The target was a DUF6669 family protein from Eubacteriales.

Target sequence: MRKIQAFNGTVNRGFQGNVTYRFQIPSGCRALSIQLTYTKEYPVTITDPDHFRAAYEAYKGRPVSENELKKVLESMKTEIQLALFIGSKFAGNVHIPGTIKELYISEHTSSRGCLPFYPLEGMGKVIVNVFQCVENETFYQLEIKGDYEDVEKN

Starting binder sequence: MTEKELDKLFDNMFKEAIKLAKKLKKKGEELDSKDMEKIQEKYYKNLTNKEKVYIEKLWWEALDEAGGVYSIEKLIMEMV

In silico complex, binder last:
Amino acid sequence: MRKIQAFNGTVNRGFQGNVTYRFQIPSGCRALSIQLTYTKEYPVTITDPDHFRAAYEAYKGRPVSENELKKVLESMKTEIQLALFIGSKFAGNVHIPGTIKELYISEHTSSRGCLPFYPLEGMGKVIVNVFQCVENETFYQLEIKGDYEDVEKN
Amino acid sequence: MTEKELDKLFDNMFKEAIKLAKKLKKKGEELDSKDMEKIQEKYYKNLTNKEKVYIEKLWWEALDEAGGVYSIEKLIMEMV
């Protein structure tokens, strides 16, 4: 997979919205891979989930289950997801936990949340969906790679 | 399922979310992501990946029509 384009951005605490990136799909492209990574999944004041459990249990005045802890931590994290359009057609999205999101599409296969797509040509549109941002200076990188050959002179 | 059947499923899911949002609003509450996840789980449970992608397309189109709204919950609450 060869680099097509990369984008970088910064979002701050309280931001909610979509940031749209467009890229040209190279001639003869057979597959696309889109990866988003970002920093600061939790506020800097919550640097250790086990320490947070102790503080939260003290606040509640009782032990808390893993399920309850997971639910409260989910409400306190930065959540950024991806969607891809090729031309005007929806190609797929990714909704997974964590700070690494990855989307893959080819004519014959795709990652979950996407469908195989043909032809891979024209303008791609990536939506960086910031559902919630909990910490200032949260940096992200969007990397777009494709499987293609150079058809131009080097 | 056919695309017409998936359109109907989406419409029913959307109506259920609106109904819940109206009830919550009367209590001074808002539809949250957990409420919406429960509704989506019910409607998605028997769908293939292809069918889920079609429904997700409809959600993304609805969010875009609403001016690029960032969440389904926010979209629904704006309509009640």

All structures and changes in binding described here were predicted by computation, and none was measured.

The first design made the mutation K74Q in helix 4 of the binder, where the lysine had no lasting contact with the target. Predicted binding was weaker, so the starting sequence remained the parent. The glutamine found no partner either, and the contacts did not explain the loss.

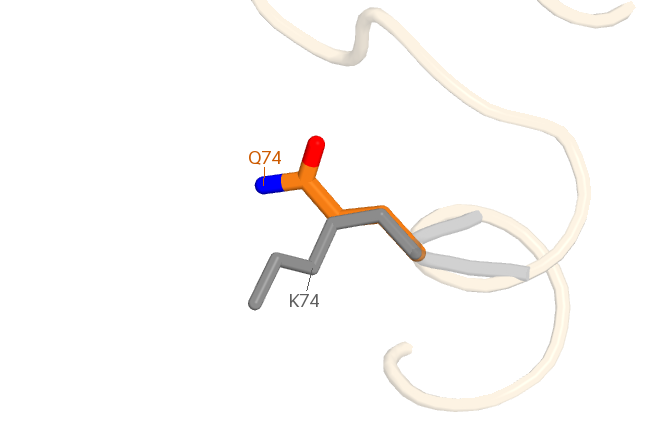
Binder mutation K74Q, with the old side chain in gray and the new in orange; target residues, blue in close-ups, are too distant to appear here. These views use one predicted model apiece and draw its polar contacts as dashes; the text counts only contacts that most of the models share.

D64E lengthened an aspartate in helix 3 that did not engage the target. This brought a predicted gain, and the design became the parent. E64 formed a salt bridge with target K125, probably because the extra methylene put its carboxylate within reach of the lysine.

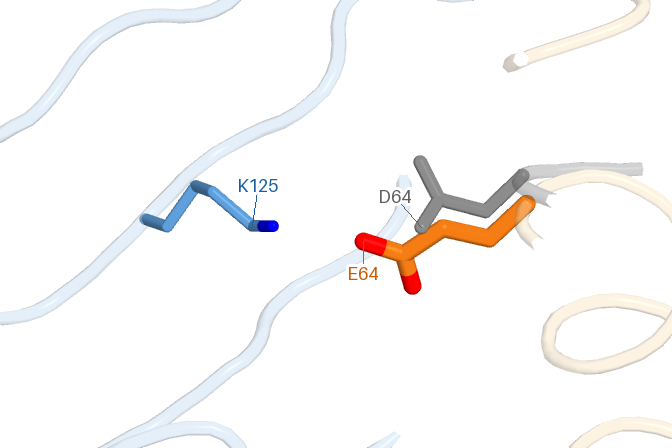
Binder mutation D64E beside target K125.

The next design combined two loop mutations, E30K and S71T. E30 had no stable target contact, while S71 rested against target F131. The pair was predicted to be harmful and was dropped. K30 stayed uninvolved, and T71 lay against target Q16 instead of F131. Binder W60 gained contact with target N18, but binder Y70 lost its hold on target Q16 and G17, a trade that may have been unfavorable.

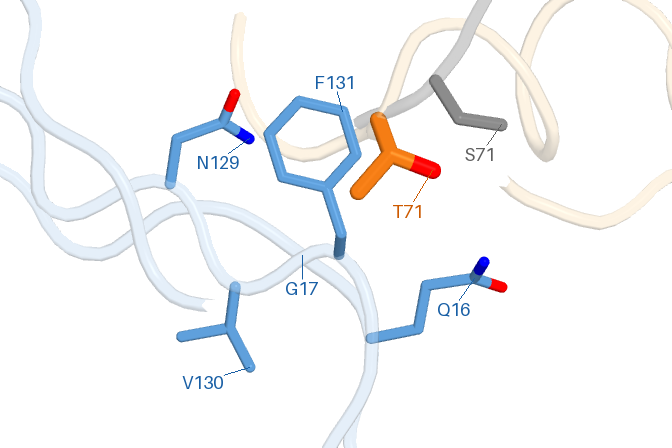
Binder mutation S71T with target Q16, G17, N129, V130 and F131.

W60Y was paired with K74Q. In helix 3, W60 covered target A83, F85, F90, I127 and N129, a largely hydrophobic patch on the strands, whereas K74 had no partner. A large predicted loss followed, and the parent was retained. Y60 hydrogen-bonded to N129 but no longer reached F85 or I127, and Q74 made no steady contact. The binder also lost its E64 salt bridge and the bond from its G68 backbone to target N18. Poorer coverage of the patch plausibly contributed, on top of the cost already seen for K74Q.

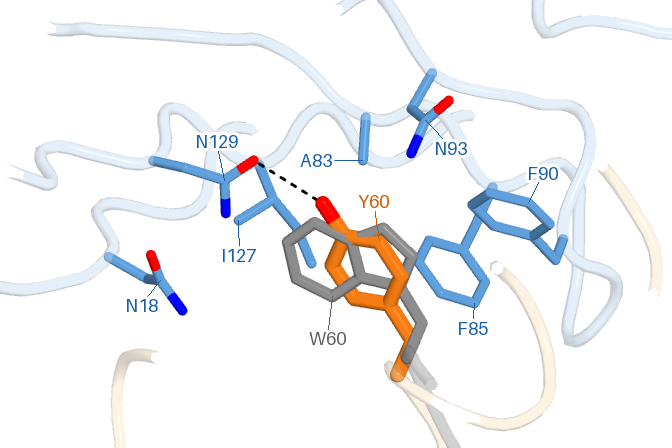
Binder mutation W60Y among target A83, F85, F90, I127 and N129.

K52Y replaced an unengaged lysine in helix 3, while E73P replaced a helix 4 glutamate that leaned on target F131. The design was predicted to bind more tightly, and both mutations were carried forward. Y52 hydrogen-bonded to target N93 and lay against target G113, while P73 had no persistent contact. An aromatic ring can sit close to a glycine backbone, and this new anchor may have outweighed losses that included the E64 salt bridge. The proline's share could not be separated.

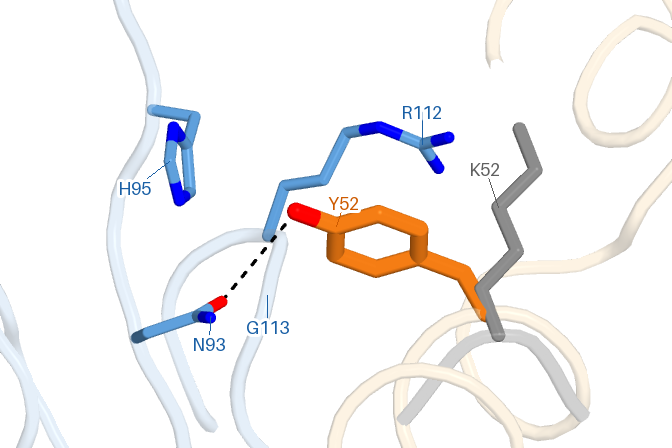
Binder mutation K52Y with target N93, H95, R112 and G113.

W60Y returned, now with the loop mutation V69T. W60 sat on target A83, F85, F90 and I127, and V69 only grazed target N18. This combination was predicted to bind worse and was set aside. Y60 traded contact with I127 for a hydrogen bond to target N129, T69 had no steady partner, and binder Y70 lost its hydrogen bonds to target Q16 and N129. The new bond apparently did not repay these losses.

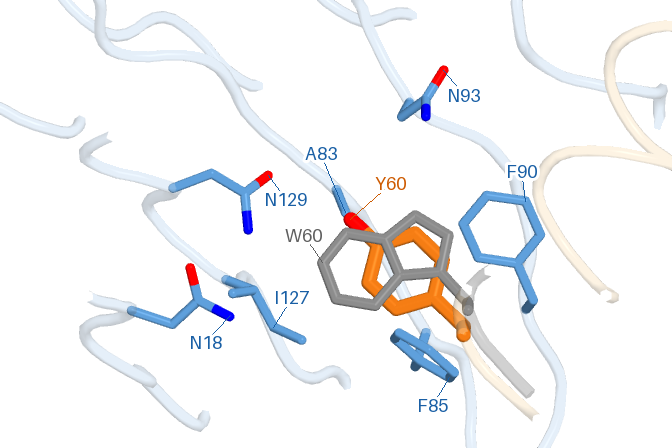
Binder mutation W60Y facing target A83, F85, F90, I127 and N129.

S71T and K74Q were then tried together, in a parent where S71 touched target F131 and K74 remained unengaged. Predicted binding was stronger, making this the new parent. T71 nestled against target Q16, G17 and F131 and hydrogen-bonded to Q16, while Q74 touched Q16 and bonded to its backbone. They took over this site from binder Y70, and the E64 salt bridge and G68 backbone bond returned. Each mutation had appeared in a rejected design, which suggested that the two polar side chains worked cooperatively around Q16.

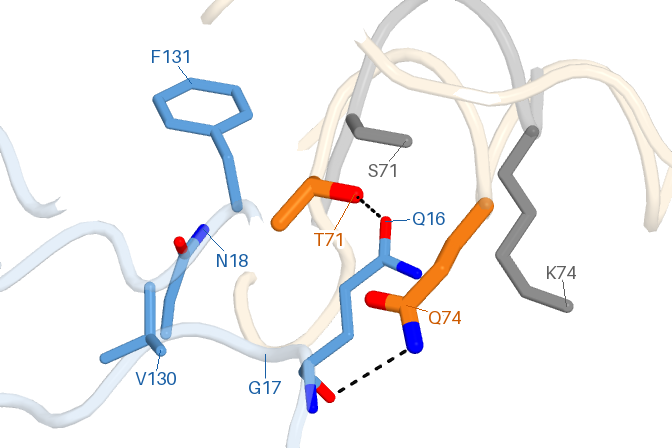
Binder mutations S71T and K74Q with target Q16, G17, N18, V130 and F131.

In helix 3, K57I replaced a lysine lying on target F90, and E64D shortened the glutamate paired with target K125. The design was predicted to bind much more weakly and was discarded. I57 still touched F90, but D64 lost the salt bridge, and new polar contacts from helix 2 did not compensate. Because E64D undid an earlier predicted gain, the shorter acid was a likely contributor, though the isoleucine may also have mattered.

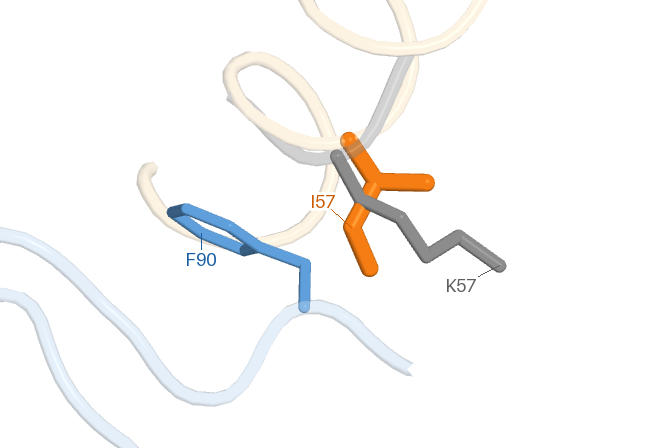
Binder mutation K57I next to target F90.

V69T was next made alone, at a loop residue whose backbone now hydrogen-bonded to that of target N18. It was predicted to be harmless but offered no gain, so valine stayed. T69 kept the same bond, as might be expected of an interaction that does not use the side chain. Elsewhere, the G68 backbone bond disappeared and binder K34 gained a salt bridge with target E74.

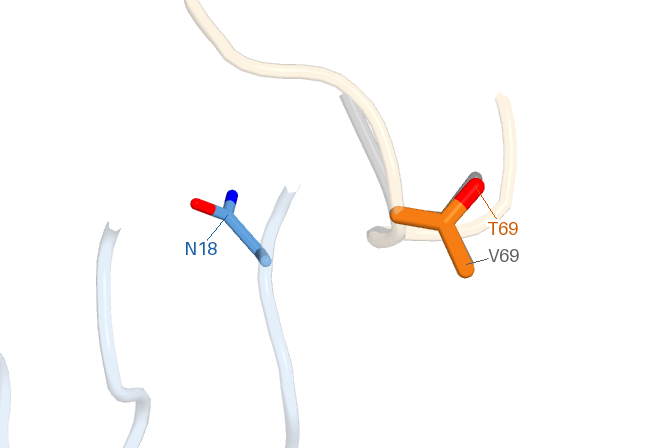
Binder mutation V69T beside target N18.

E37Q neutralized a helix 2 glutamate close to the like-charged target E79. It came with E56I in helix 3, where the glutamate rested on target F90 and hydrogen-bonded to target N93. Predicted binding was far weaker, and neither was kept. Q37 had no lasting contact, and I56 retained only F90. Binder Y52 also let go of N93, and the E64 salt bridge broke. Any relief of repulsion was seemingly outweighed by the loss of these polar links.

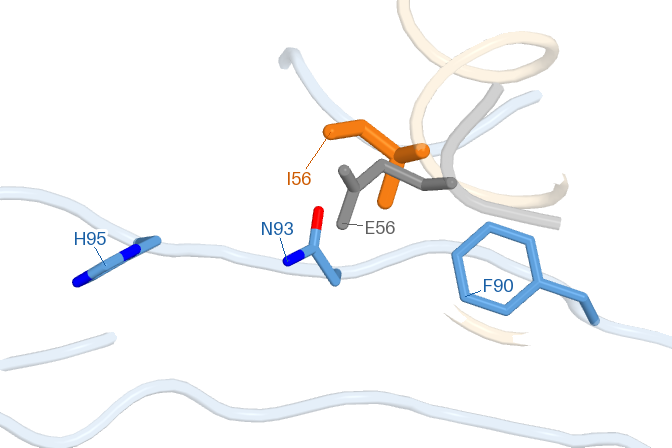
Binder mutation E56I with target F90, N93 and H95.

Y52R and E56V replaced both hydrogen-bond partners of target N93, which also touched target G113 and F90, respectively. The outcome was a large predicted loss, leaving the parent unchanged. V56 kept contact with F90, but R52 placed a positive charge near target R112, and the binder shifted. Losing the N93 bonds while adding repulsion probably accounted for much of the damage.

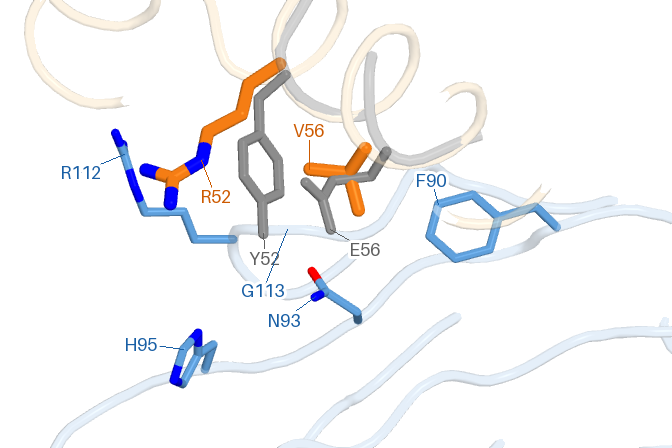
Binder mutations Y52R and E56V with target F90, N93, H95, R112 and G113.

Another design combined E56Y, at the glutamate contacting target F90 and N93, with E64P, at the one bridging to target K125. It was predicted to bind far worse and was rejected. The binder could not be placed reliably on the target, so no new contacts could be read. Proline lacks the backbone NH that a helix uses for hydrogen bonding and may have distorted helix 3, but the bulky tyrosine could also have been responsible.

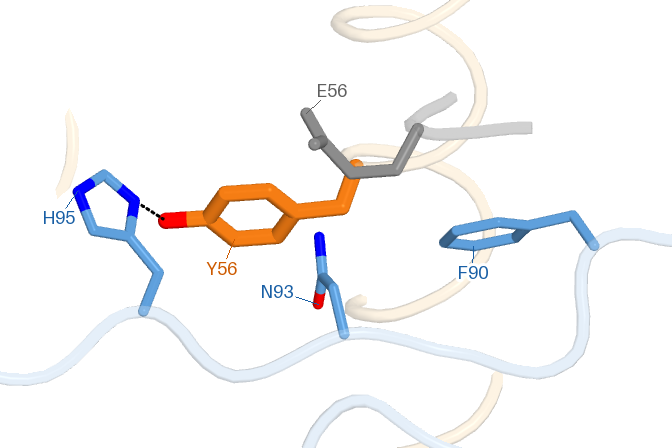
Binder mutation E56Y with target F90, N93 and H95.

E56L was tested with the loop mutation G68E. E56 contacted target F90 and N93, and the G68 backbone bonded to target N18. Together they were predicted to be harmful, and the parent stood. L56 lay against target F90, N93 and G113, while E68 found no partner. The binder moved, and although W60 touched more of the target, the Y52 bond to N93 and the E64 salt bridge were lost. Extra packing appeared to be a poor substitute for polar pairing here.

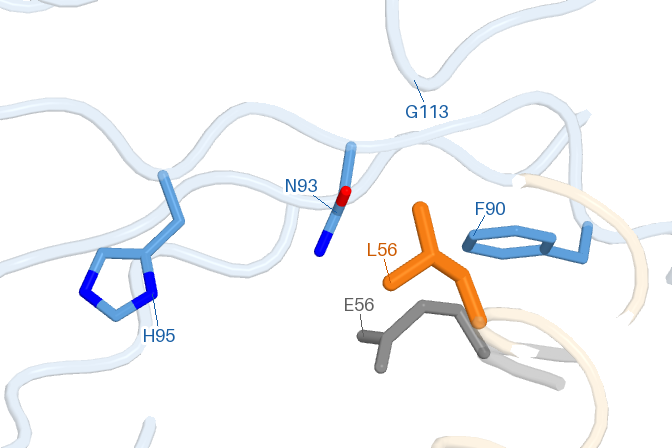
Binder mutation E56L among target F90, N93, H95 and G113.

Y52E removed the ring that engaged target N93 and G113, and Q74H replaced the glutamine bonded to the backbone of target Q16. Predicted binding became much weaker, so both were abandoned. E52 formed a salt bridge with target R112, but H74 merely brushed Q16, and binder T71 lost its grip on that residue too. A complementary charge apparently could not make up for disturbing both sites.

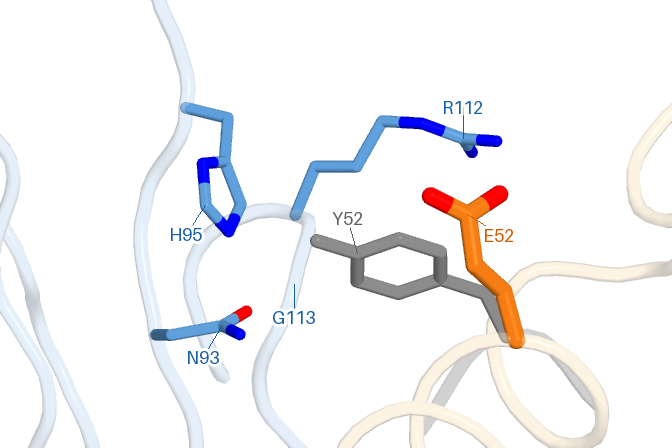
Binder mutation Y52E with target N93, H95, R112 and G113.

M13I, at a helix 1 position without steady target contact, was combined with W60Y, where the tryptophan covered target A83, F85, F90 and I127. This design was predicted to bind better and became the parent. Y60 kept that whole patch while adding a hydrogen bond to target N129, unlike the earlier tyrosines, which had missed I127. Binder S33 and K34 also gained polar links to target E79 and E74, respectively. The tyrosine's value thus seemed to depend on its surroundings. I13 did not engage the target, but an indirect effect through the binder's fold remained possible.

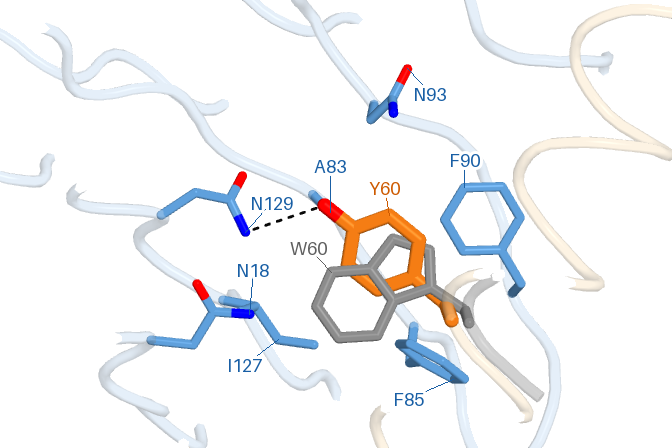
Binder mutation W60Y against target A83, F85, F90, I127 and N129.

Y60M and E64D then replaced the tyrosine on that patch and the glutamate touching target F85 and K125. They produced a large predicted loss and were not retained. M60 reached only target F85 and F90, with no hydrogen bond, and D64 skimmed F85 without a salt bridge. The flexible methionine probably filled the site less well than a ring, while aspartate again seemed too short.

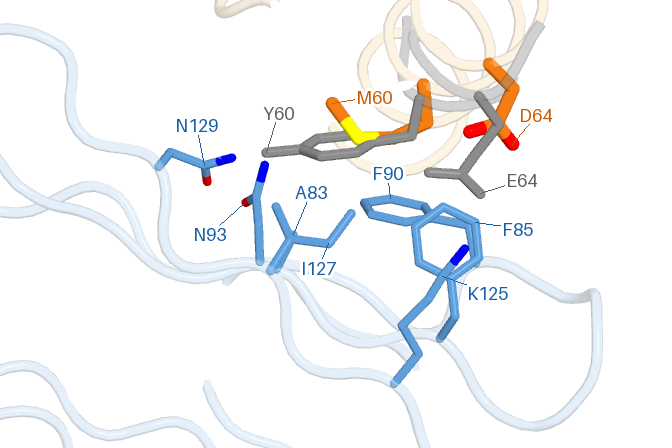
Binder mutations Y60M and E64D with target A83, F85, F90, K125, I127 and N129.

E37S changed the glutamate near target E79, which by now also hydrogen-bonded to target H95, and Y70L changed a loop residue with a backbone hydrogen bond to target N18. Predicted binding was essentially unchanged, and the parent was kept. L70 preserved the bond, suggesting that the ring was dispensable at this stage. S37 made only slight contact with H95, so a lost hydrogen bond may have offset the reduced repulsion.

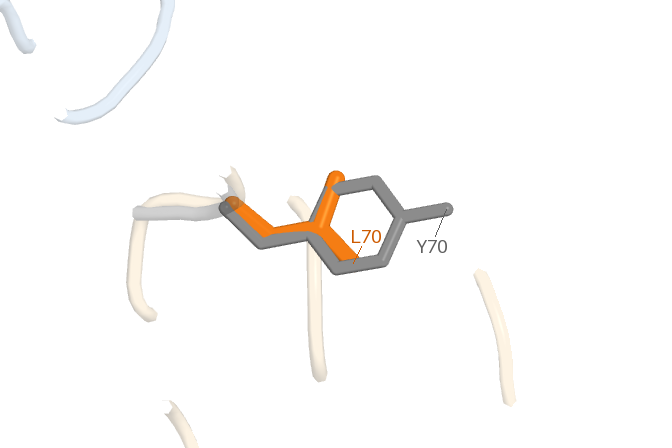
Binder mutation Y70L, with no target residue near enough to be drawn.

The best design overall carried M13I, K52Y, W60Y, D64E, S71T, E73P and K74Q. It was predicted to bind far more tightly than the starting binder, with a confidently modelled interface.

Final binder sequence: MTEKELDKLFDNIFKEAIKLAKKLKKKGEELDSKDMEKIQEKYYKNLTNKEYVYIEKLWYEALEEAGGVYTIPQLIMEMV

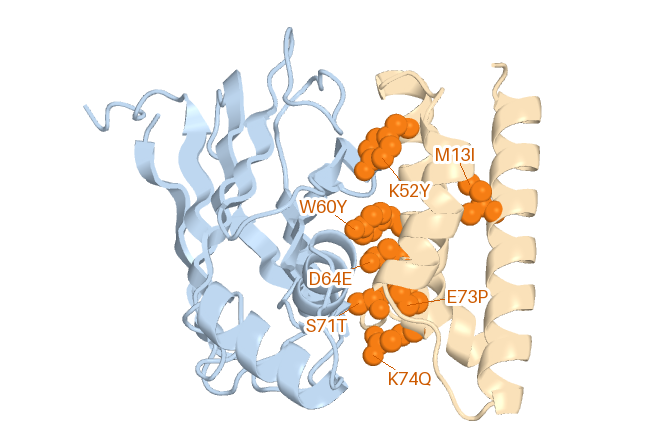
The whole final complex, with the target in pale blue, the binder in pale orange and side chains that differ from the start as orange spheres.

For this target, the predictions favored a binder that laid helix 3 across the hydrophobic strand surface and surrounded it with polar partners. Binder position 60 did best with an aromatic ring covering target A83, F85, F90 and I127, and tyrosine was favored only when it kept that coverage while bonding to target N129. Binder V53 and K57 added packing on target F90, while N49 and K50 met the target loop from G113 to L115. Tyrosine at 52 and glutamate at 56 were the preferred partners for target N93, and glutamate at 64 had the length to reach target K125. Beyond the helix, the predictions favored threonine at 71 together with glutamine at 74 around target Q16. Positions 69 and 70, held by backbone bonds to target N18, tolerated threonine and leucine once that pair was in place.

The predictions disfavored designs with aliphatic or aromatic replacements at binder position 56, a charged residue at 52, methionine at 60, or aspartate or proline at 64. Most of those mutations were tested in pairs, so their individual costs remained uncertain.